Engineer: The target is a DUF7344 domain-containing protein from Natronosalvus.

Target sequence: MSRPTLEDEFDPETIDDLQSILSNGYTRGVVDYFHRCTDDVASLDDLADYIVDGQFDCAAESSRDAQIYLHHAGLPKLANVGLLEYDERSNHVRRRDHPVLEASRAFHESTECDENAGVA

Starting minibinder: MLRELFRMFAEPEPVSEKRFQRFLRRQRRRLKKMPGMSEASIRVILDALRDLYRHYMEKLAAAN

Folding the sequences together gives this model.
């Protein structure tokens, strides 16, 4: 029997989408939000404010700019890869169980957030 | 970066912690050279890579 790998869970398109998410400041900020916050639910407004206040290297100069991008592109992309659910009618977002979010959240809160700990 | 990592995961020989840490150091160096790439952004990216490796290791352990 072949050794199981992550490629059984992620096809090449999903891998490319995850790469795009990490390369984009807006969606990177959403990933960080759910890494650091204990709440499973957030509003579009909350995410946009977090991104604008953070240092995620996005072009947003206002919460409105971030909301527009997240609503039309960012959140749909994140939902498509299974990281979260986005209710476009209520503008509410619920995180999902996902390898990129669950383990990093625990690790991030205990070791990386408190110090500039070197990665080795 | 993710395509390279998943290619490593697909190899018959398991990816050792040492090899993964070398991969991370390479990615960190590349990211630090990118204009406008903040330390916070680099941290998010590297954390996601660590999470994928942890998930990979869990899958390997479950297969035994």
């Amino acid at each position: 029997m072949s050794r199981p790998t992550l490629e059984d869970e992620f096809d090449p398109e999903t891998i490319d989408d995850l790469q795009s998410i990490l390369s984009n400041g807006y969606t990177r900020g959403v990933v960080d939000y759910f890494h650091r916050c204990t709440d499973d639910v957030a509003s579009l407004d909350d995410l946009a404010d977090y991104i604008v206040d953070g240092q995620f290297d996005c072009a947003a100069e206002s919460s409105r700019d971030a909301q527009i991008y997240l609503h039309h592109a960012g959140l749909p992309k994140l939902a498509n890869v299974g990281l979260l659910e986005y209710d476009e009618r209520s503008n509410h977002v619920r995180r999902r169980d996902h390898p990129v979010l669950e383990a990093s959240r625990a690790f991030h809160e205990s070791t990386e957030c408190d110090e500039n700990a070197g990665v080795a | 970066m993710l395509r390279e990592l998943f290619r490593m995961f697909a190899e018959p020989e398991p990816v050792s912690e040492k090899r993964f840490q070398r991969f991370l150091r390479r990615q960190r160096r590349r990211l630090k050279k990118m204009p406008g790439m903040s330390e916070a952004s680099i941290r998010v990216i590297l954390d996601a890579l660590r999470d994928l490796y942890r998930h990979y290791m869990e899958k390997l352990a479950a297969a035994n």

Analyst: Every structure and binding effect here is computed rather than measured.

Engineer: What does F9Q do in the binder's first helix?

Analyst: It is predicted to bind more weakly. F9 rests against the target's L6, while the glutamine variant cannot be placed reliably. A polar amide probably makes a poor partner for that leucine, and the starting design remains the parent.

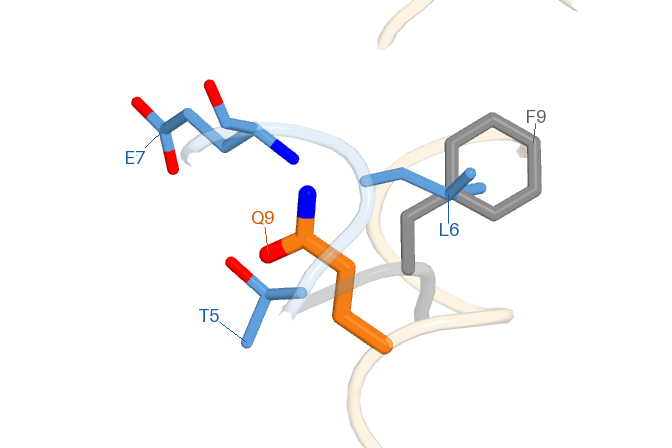
Binder substitution F9Q, with the old side chain gray, the new one orange, and target residues T5, L6 and E7 blue. Each close-up shows one of several predicted models, with close polar atoms joined by dashes; some don't hold up in repeat predictions, and the text doesn't count them.

Engineer: What about A40V+S41D+E58R, in helix 3?

Analyst: The calculation favors this step, so it becomes the parent. A40 only grazes the target's Q55, whereas valine packs against target F56. S41 hydrogen-bonds to target R28 and D57; aspartate instead forms a salt bridge with R28 and bonds to the D57 backbone. Position 58, previously without a steady partner, gains a salt bridge to target E102. These additions seem to outweigh lost hydrogen bonds at binder S38 and D51, though no single substitution can take the credit.

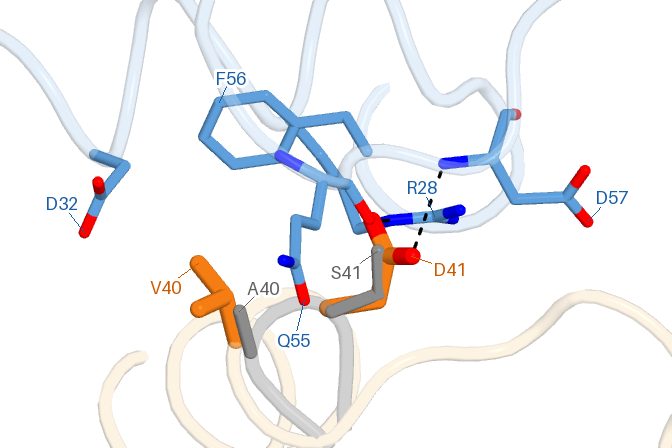
S41D and A40V with target residues R28, D32, Q55, F56 and D57.

Engineer: How does S38A+H55F compare with that parent?

Analyst: It is disfavored by the calculation. In the loop before helix 3, alanine gives up the serine's hydrogen bond to the target's Q55 backbone. Phenylalanine at 55 reaches target F10 and V100 but cannot keep the histidine's hydrogen bond to target E9, and the binder shifts. The new packing apparently does not repay those losses, so neither substitution stays.

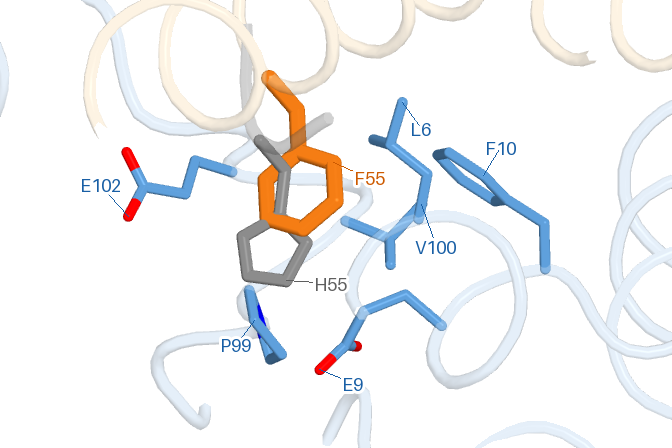
H55F among target residues L6, E9, F10, P99 and V100.

Engineer: And A48L, in helix 3?

Analyst: Weaker binding is predicted, so alanine stays. A48 sits against the target's L22 and V100; leucine keeps L22 but trades V100 for L101. Meanwhile, binder helix 1 loses contacts with target Q19, D16 and L6. The patch is hydrophobic, but leucine may be long enough to disturb how the binder sits.

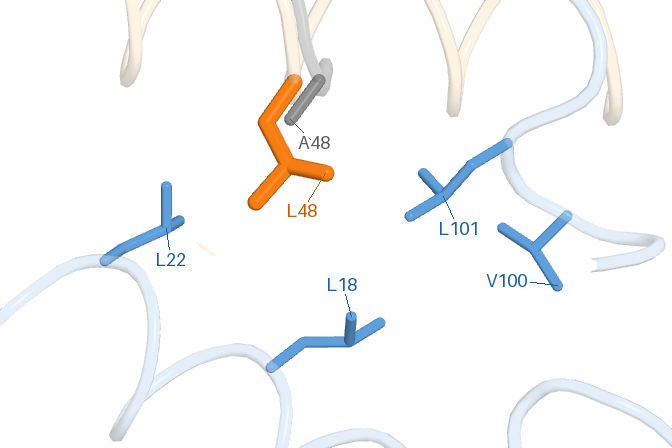
A48L beside target residues L18, L22, V100 and L101.

Engineer: What happens with R43V, on the same helix?

Analyst: It is strongly disfavored by the calculation and dropped. R43 lies near the target's R36, so removing a like charge might look helpful, yet the variant has no dependable binding geometry. The contacts do not explain this.

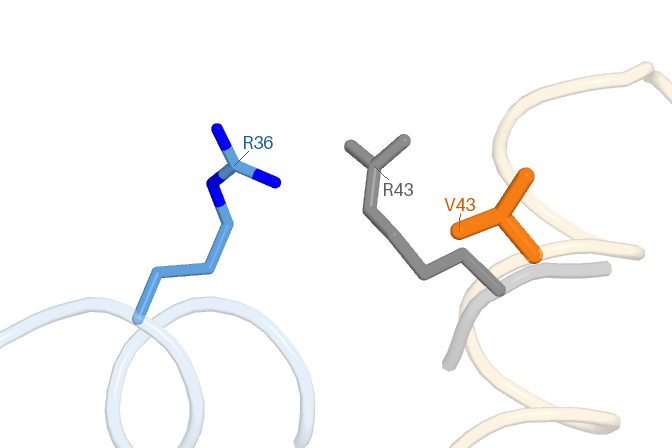
R43V near target residue R36.

Engineer: What does S38G+D41M give?

Analyst: Much weaker predicted binding, and the parent stands. The complex becomes uncertain, but chemically glycine lacks the hydroxyl that bonds to the target's Q55 backbone, and methionine cannot form the salt bridge to target R28. Either loss could matter, as could a more flexible loop.

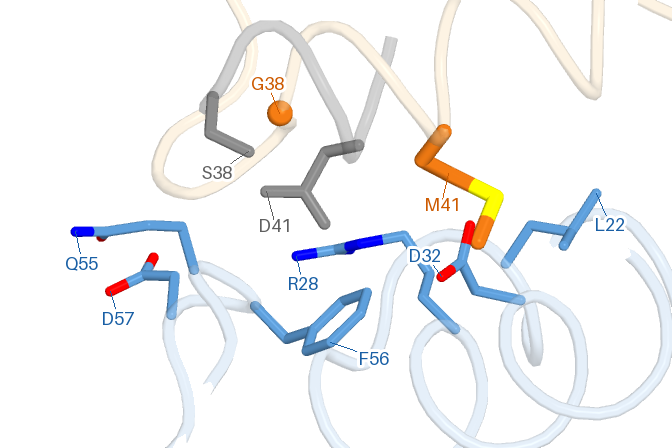
D41M and S38G with target residues R28, Q55, F56 and D57.

Engineer: How about R3L+E11Y+P35H, in helix 1 and the loops?

Analyst: Predicted binding is about the same, so the parent is kept. Leucine loses the arginine's salt bridge to the target's D16. Y11 just brushes target E7, where glutamate has no steady contact, and position 35 stays at the fringe of target D57. The binder shifts and gains packing against target I15, F10 and L22, which may offset its losses.

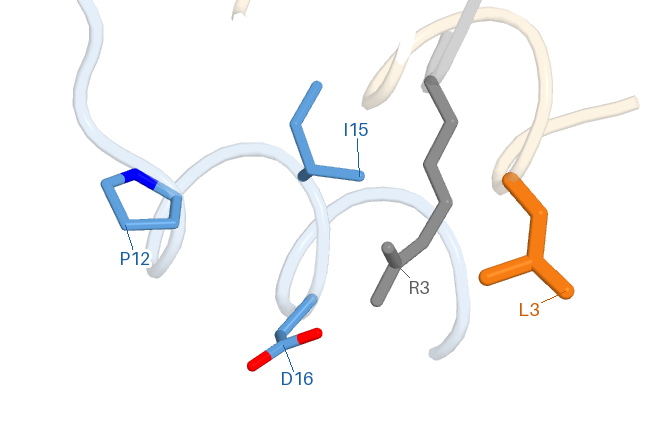
R3L with target residues P12, I15 and D16.

Engineer: And R3E+A48L+R58D?

Analyst: The calculation disfavors it, and it is set aside. The charge reversals remove salt bridges to the target's D16 and E102, leucine again swaps target V100 for L101, and the binder moves. Acids are unlikely to suit those acidic partners, but A48L is disfavored alone, so the cost of the reversals is unclear.

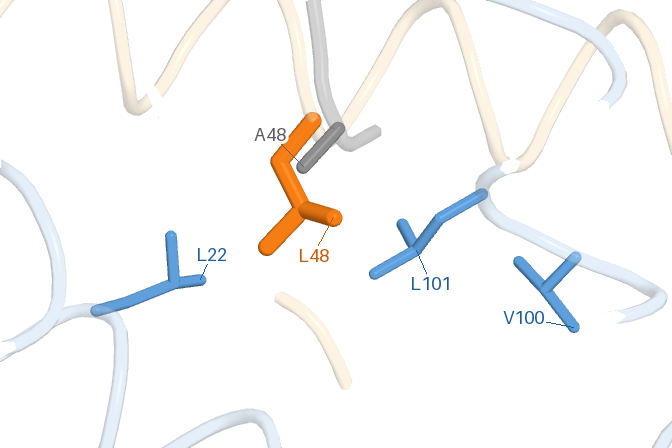
A48L with target residues L22, V100 and L101.

Engineer: What does the loop substitution P35I do?

Analyst: It leaves the prediction essentially unchanged and is not adopted. Proline and isoleucine both merely skim the target's D57, so the new side chain probably has little to pack against.

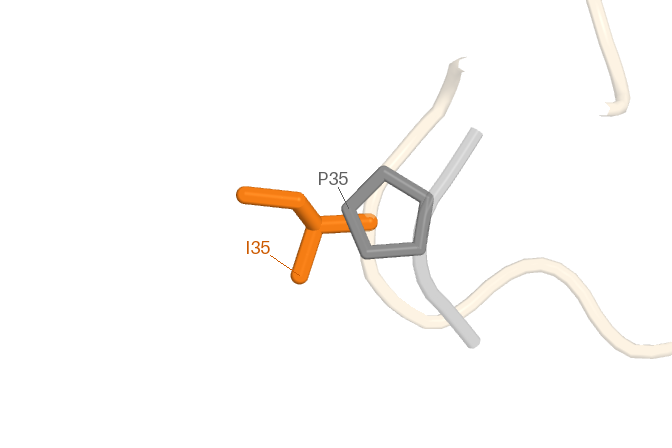
P35I, with no target residue close enough to draw.

Engineer: What about D41F+L60F, toward opposite ends of helix 3?

Analyst: This variant is predicted to bind far more weakly and is discarded. It has no trustworthy placement. In the parent, L60 lies against the target's P4, and D41 pairs with target R28. A bulky ring plausibly fits the polar site at 41 badly, although L60F may contribute.

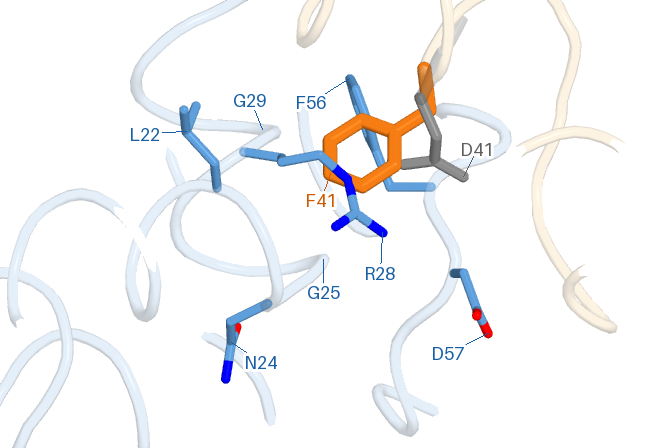
D41F laid onto the parent's pose, near target residues R28, F56 and D57.

Engineer: How does V44Y+D47L+H55N fare?

Analyst: The calculation heavily disfavors it, leaving the parent in place. V44 nestles among the target's R28, V31 and D32, where tyrosine may be too large. D47 only grazes target H35 and A103, while H55 has packing and a hydrogen bond to target E9 that the shorter asparagine might miss. Without a reliable structure for the variant, these remain guesses.

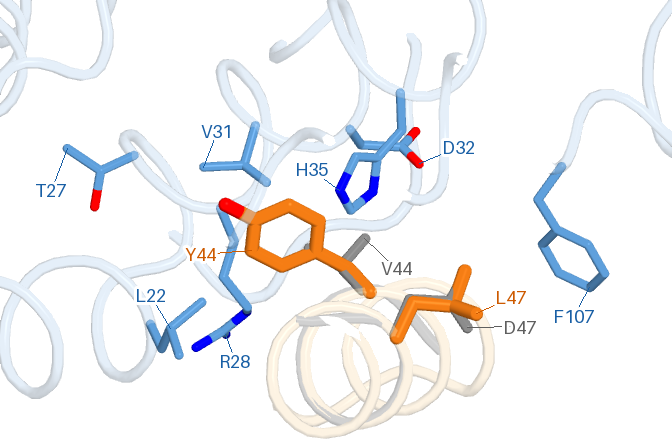
V44Y and D47L laid onto the parent's pose, with target residues R28, V31, D32 and H35.

Engineer: And P35S, back in the loop?

Analyst: The calculation shows no real preference, so proline stays. Serine likewise hardly reaches the target's D57. Binder D51 gains hydrogen bonds to target S104, without an evident benefit.

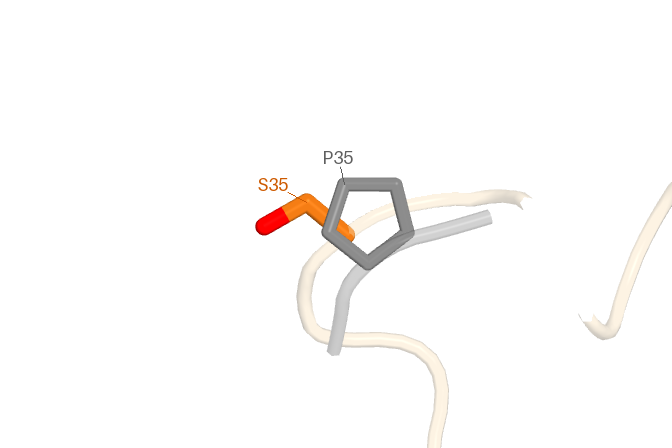
P35S, with no target residue within drawing distance.

Engineer: What comes of L2S+P14L+K59H?

Analyst: It is expected to bind much more weakly, and none of it carries forward. In the parent, L2 packs against the target's L18, Q19 and L22, K59 pairs with target E9, and P14 has no lasting contact. The variant's position is unresolved, but serine would offer less hydrophobic surface and histidine is mostly uncharged. Replacing proline could also alter its loop.

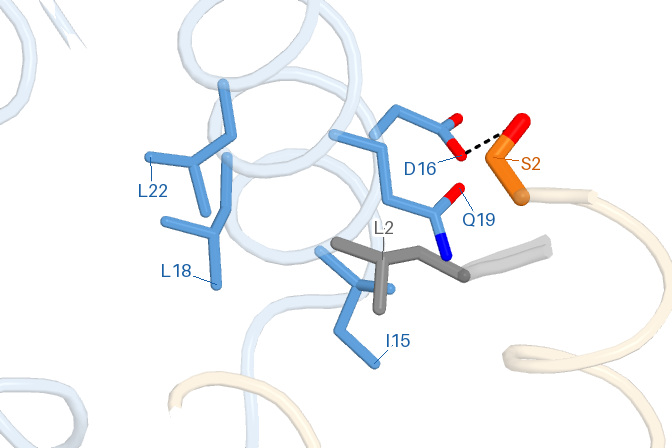
L2S with target residues I15, L18, Q19 and L22.

Engineer: And L2I+F9K+R58L?

Analyst: That is sharply disfavored by the calculation, so the parent holds. No convincing complex emerges. Isoleucine changes the shape facing the target's L18 and L22, lysine puts a charge where F9 meets target L6, and leucine cannot keep the salt bridge to target E102. The F9Q result makes F9K a suspect, but the effects are not separated.

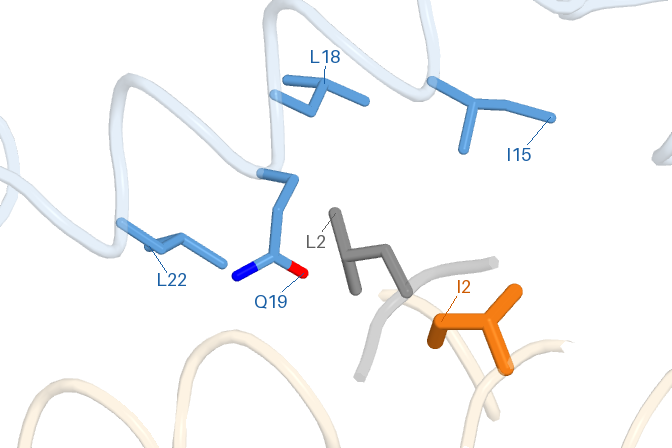
L2I laid onto the parent's pose, beside target residues I15, L18, Q19 and L22.

Engineer: What about V44T+D51N, in helix 3?

Analyst: It is predicted to bind much more tightly and becomes the parent. Threonine, similar in shape to valine, keeps the packing against the target's R28, V31 and D32 and adds a hydrogen bond to D32. D51 bonds to the target backbone at E102 and A103; asparagine bonds to it at P99, V100 and E102. An amide can donate as well as accept hydrogen bonds, which may suit this backbone, and it removes a negative charge near E102. Either substitution, or both, could drive the gain.

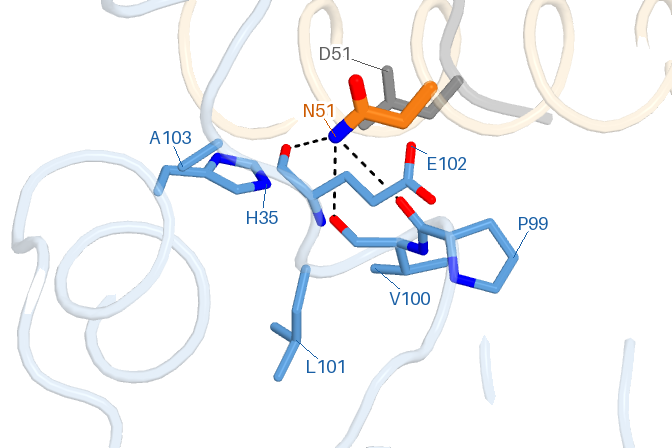
D51N with target residues P99, V100, L101, E102 and A103.

Engineer: How does L2H+A48G do from there?

Analyst: Predicted binding is far weaker, and both are rejected. The variant cannot be positioned with confidence. Binder L2 and A48 both touch the target's L22 in the parent, so a polar ring and a missing methyl group could leave that leucine poorly covered. Glycine also tends to destabilize helices.

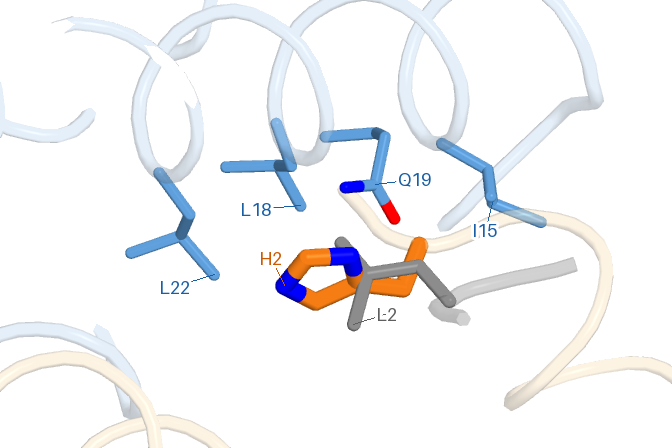
L2H laid onto the parent's pose, with target residues I15, L18, Q19 and L22.

Engineer: And A48V?

Analyst: It is favored by the calculation and kept. In this parent, alanine packs only against the target's L22; valine also reaches target V100, although binder L52 loses its own contact there. Valine may fill the space without leucine's longer reach, bearing in mind that A48L belongs to an earlier parent.

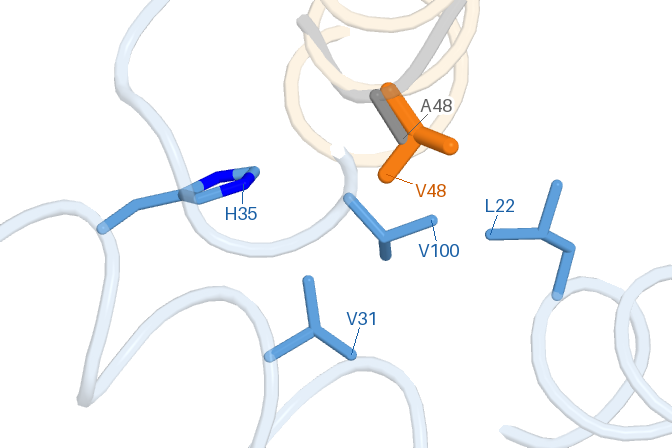
A48V among target residues L22, V31, H35 and V100.

Engineer: Which design comes out best overall?

Analyst: The one carrying A40V+S41D+V44T+A48V+D51N+E58R. It is predicted to bind far more tightly than the start, with a confidently modelled interface.

Final sequence: MLRELFRMFAEPEPVSEKRFQRFLRRQRRRLKKMPGMSEVDIRTILDVLRNLYRHYMRKLAAAN

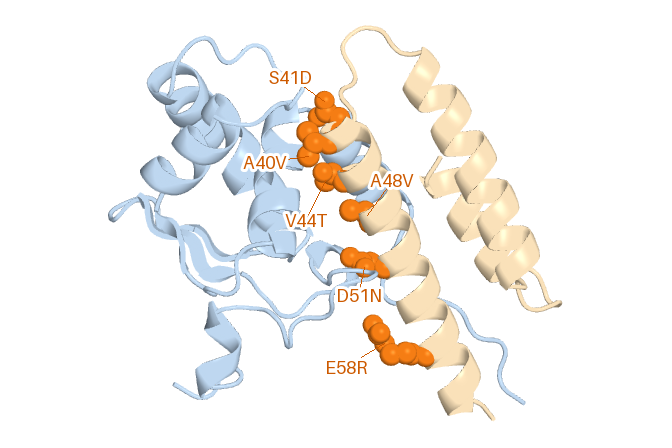
The final complex, with the target pale blue, the binder pale orange and the side chains that differ from the start as orange spheres.

Engineer: So what does this target want from a binder?

Analyst: The predictions favor hydrophobic side chains on helix 1: L2 against the target's L18 and L22, F6 against its L6, F10 and I15, and F9 against its L6. On helix 3, they favor compact valines, at 48 against target L22 and V100 and at 40 against target F56.

Around that packing, they favor matched polar groups: binder D41 with target R28, T44 with target D32, N51 with the target backbone around V100, and R58 with target E102. Binder S38 keeps its bond to the target's Q55 backbone, while binder H55 and K59 engage target E9. Most of this rests on combined substitutions, so individual contributions are uncertain.

Binder position 35 appears tolerant. The calculation disfavors glutamine at 9, valine at 43 and leucine at 48 individually. It also disfavors combinations that replace L2, make 41 hydrophobic, put a large ring at 44 or strip the side chain from 48.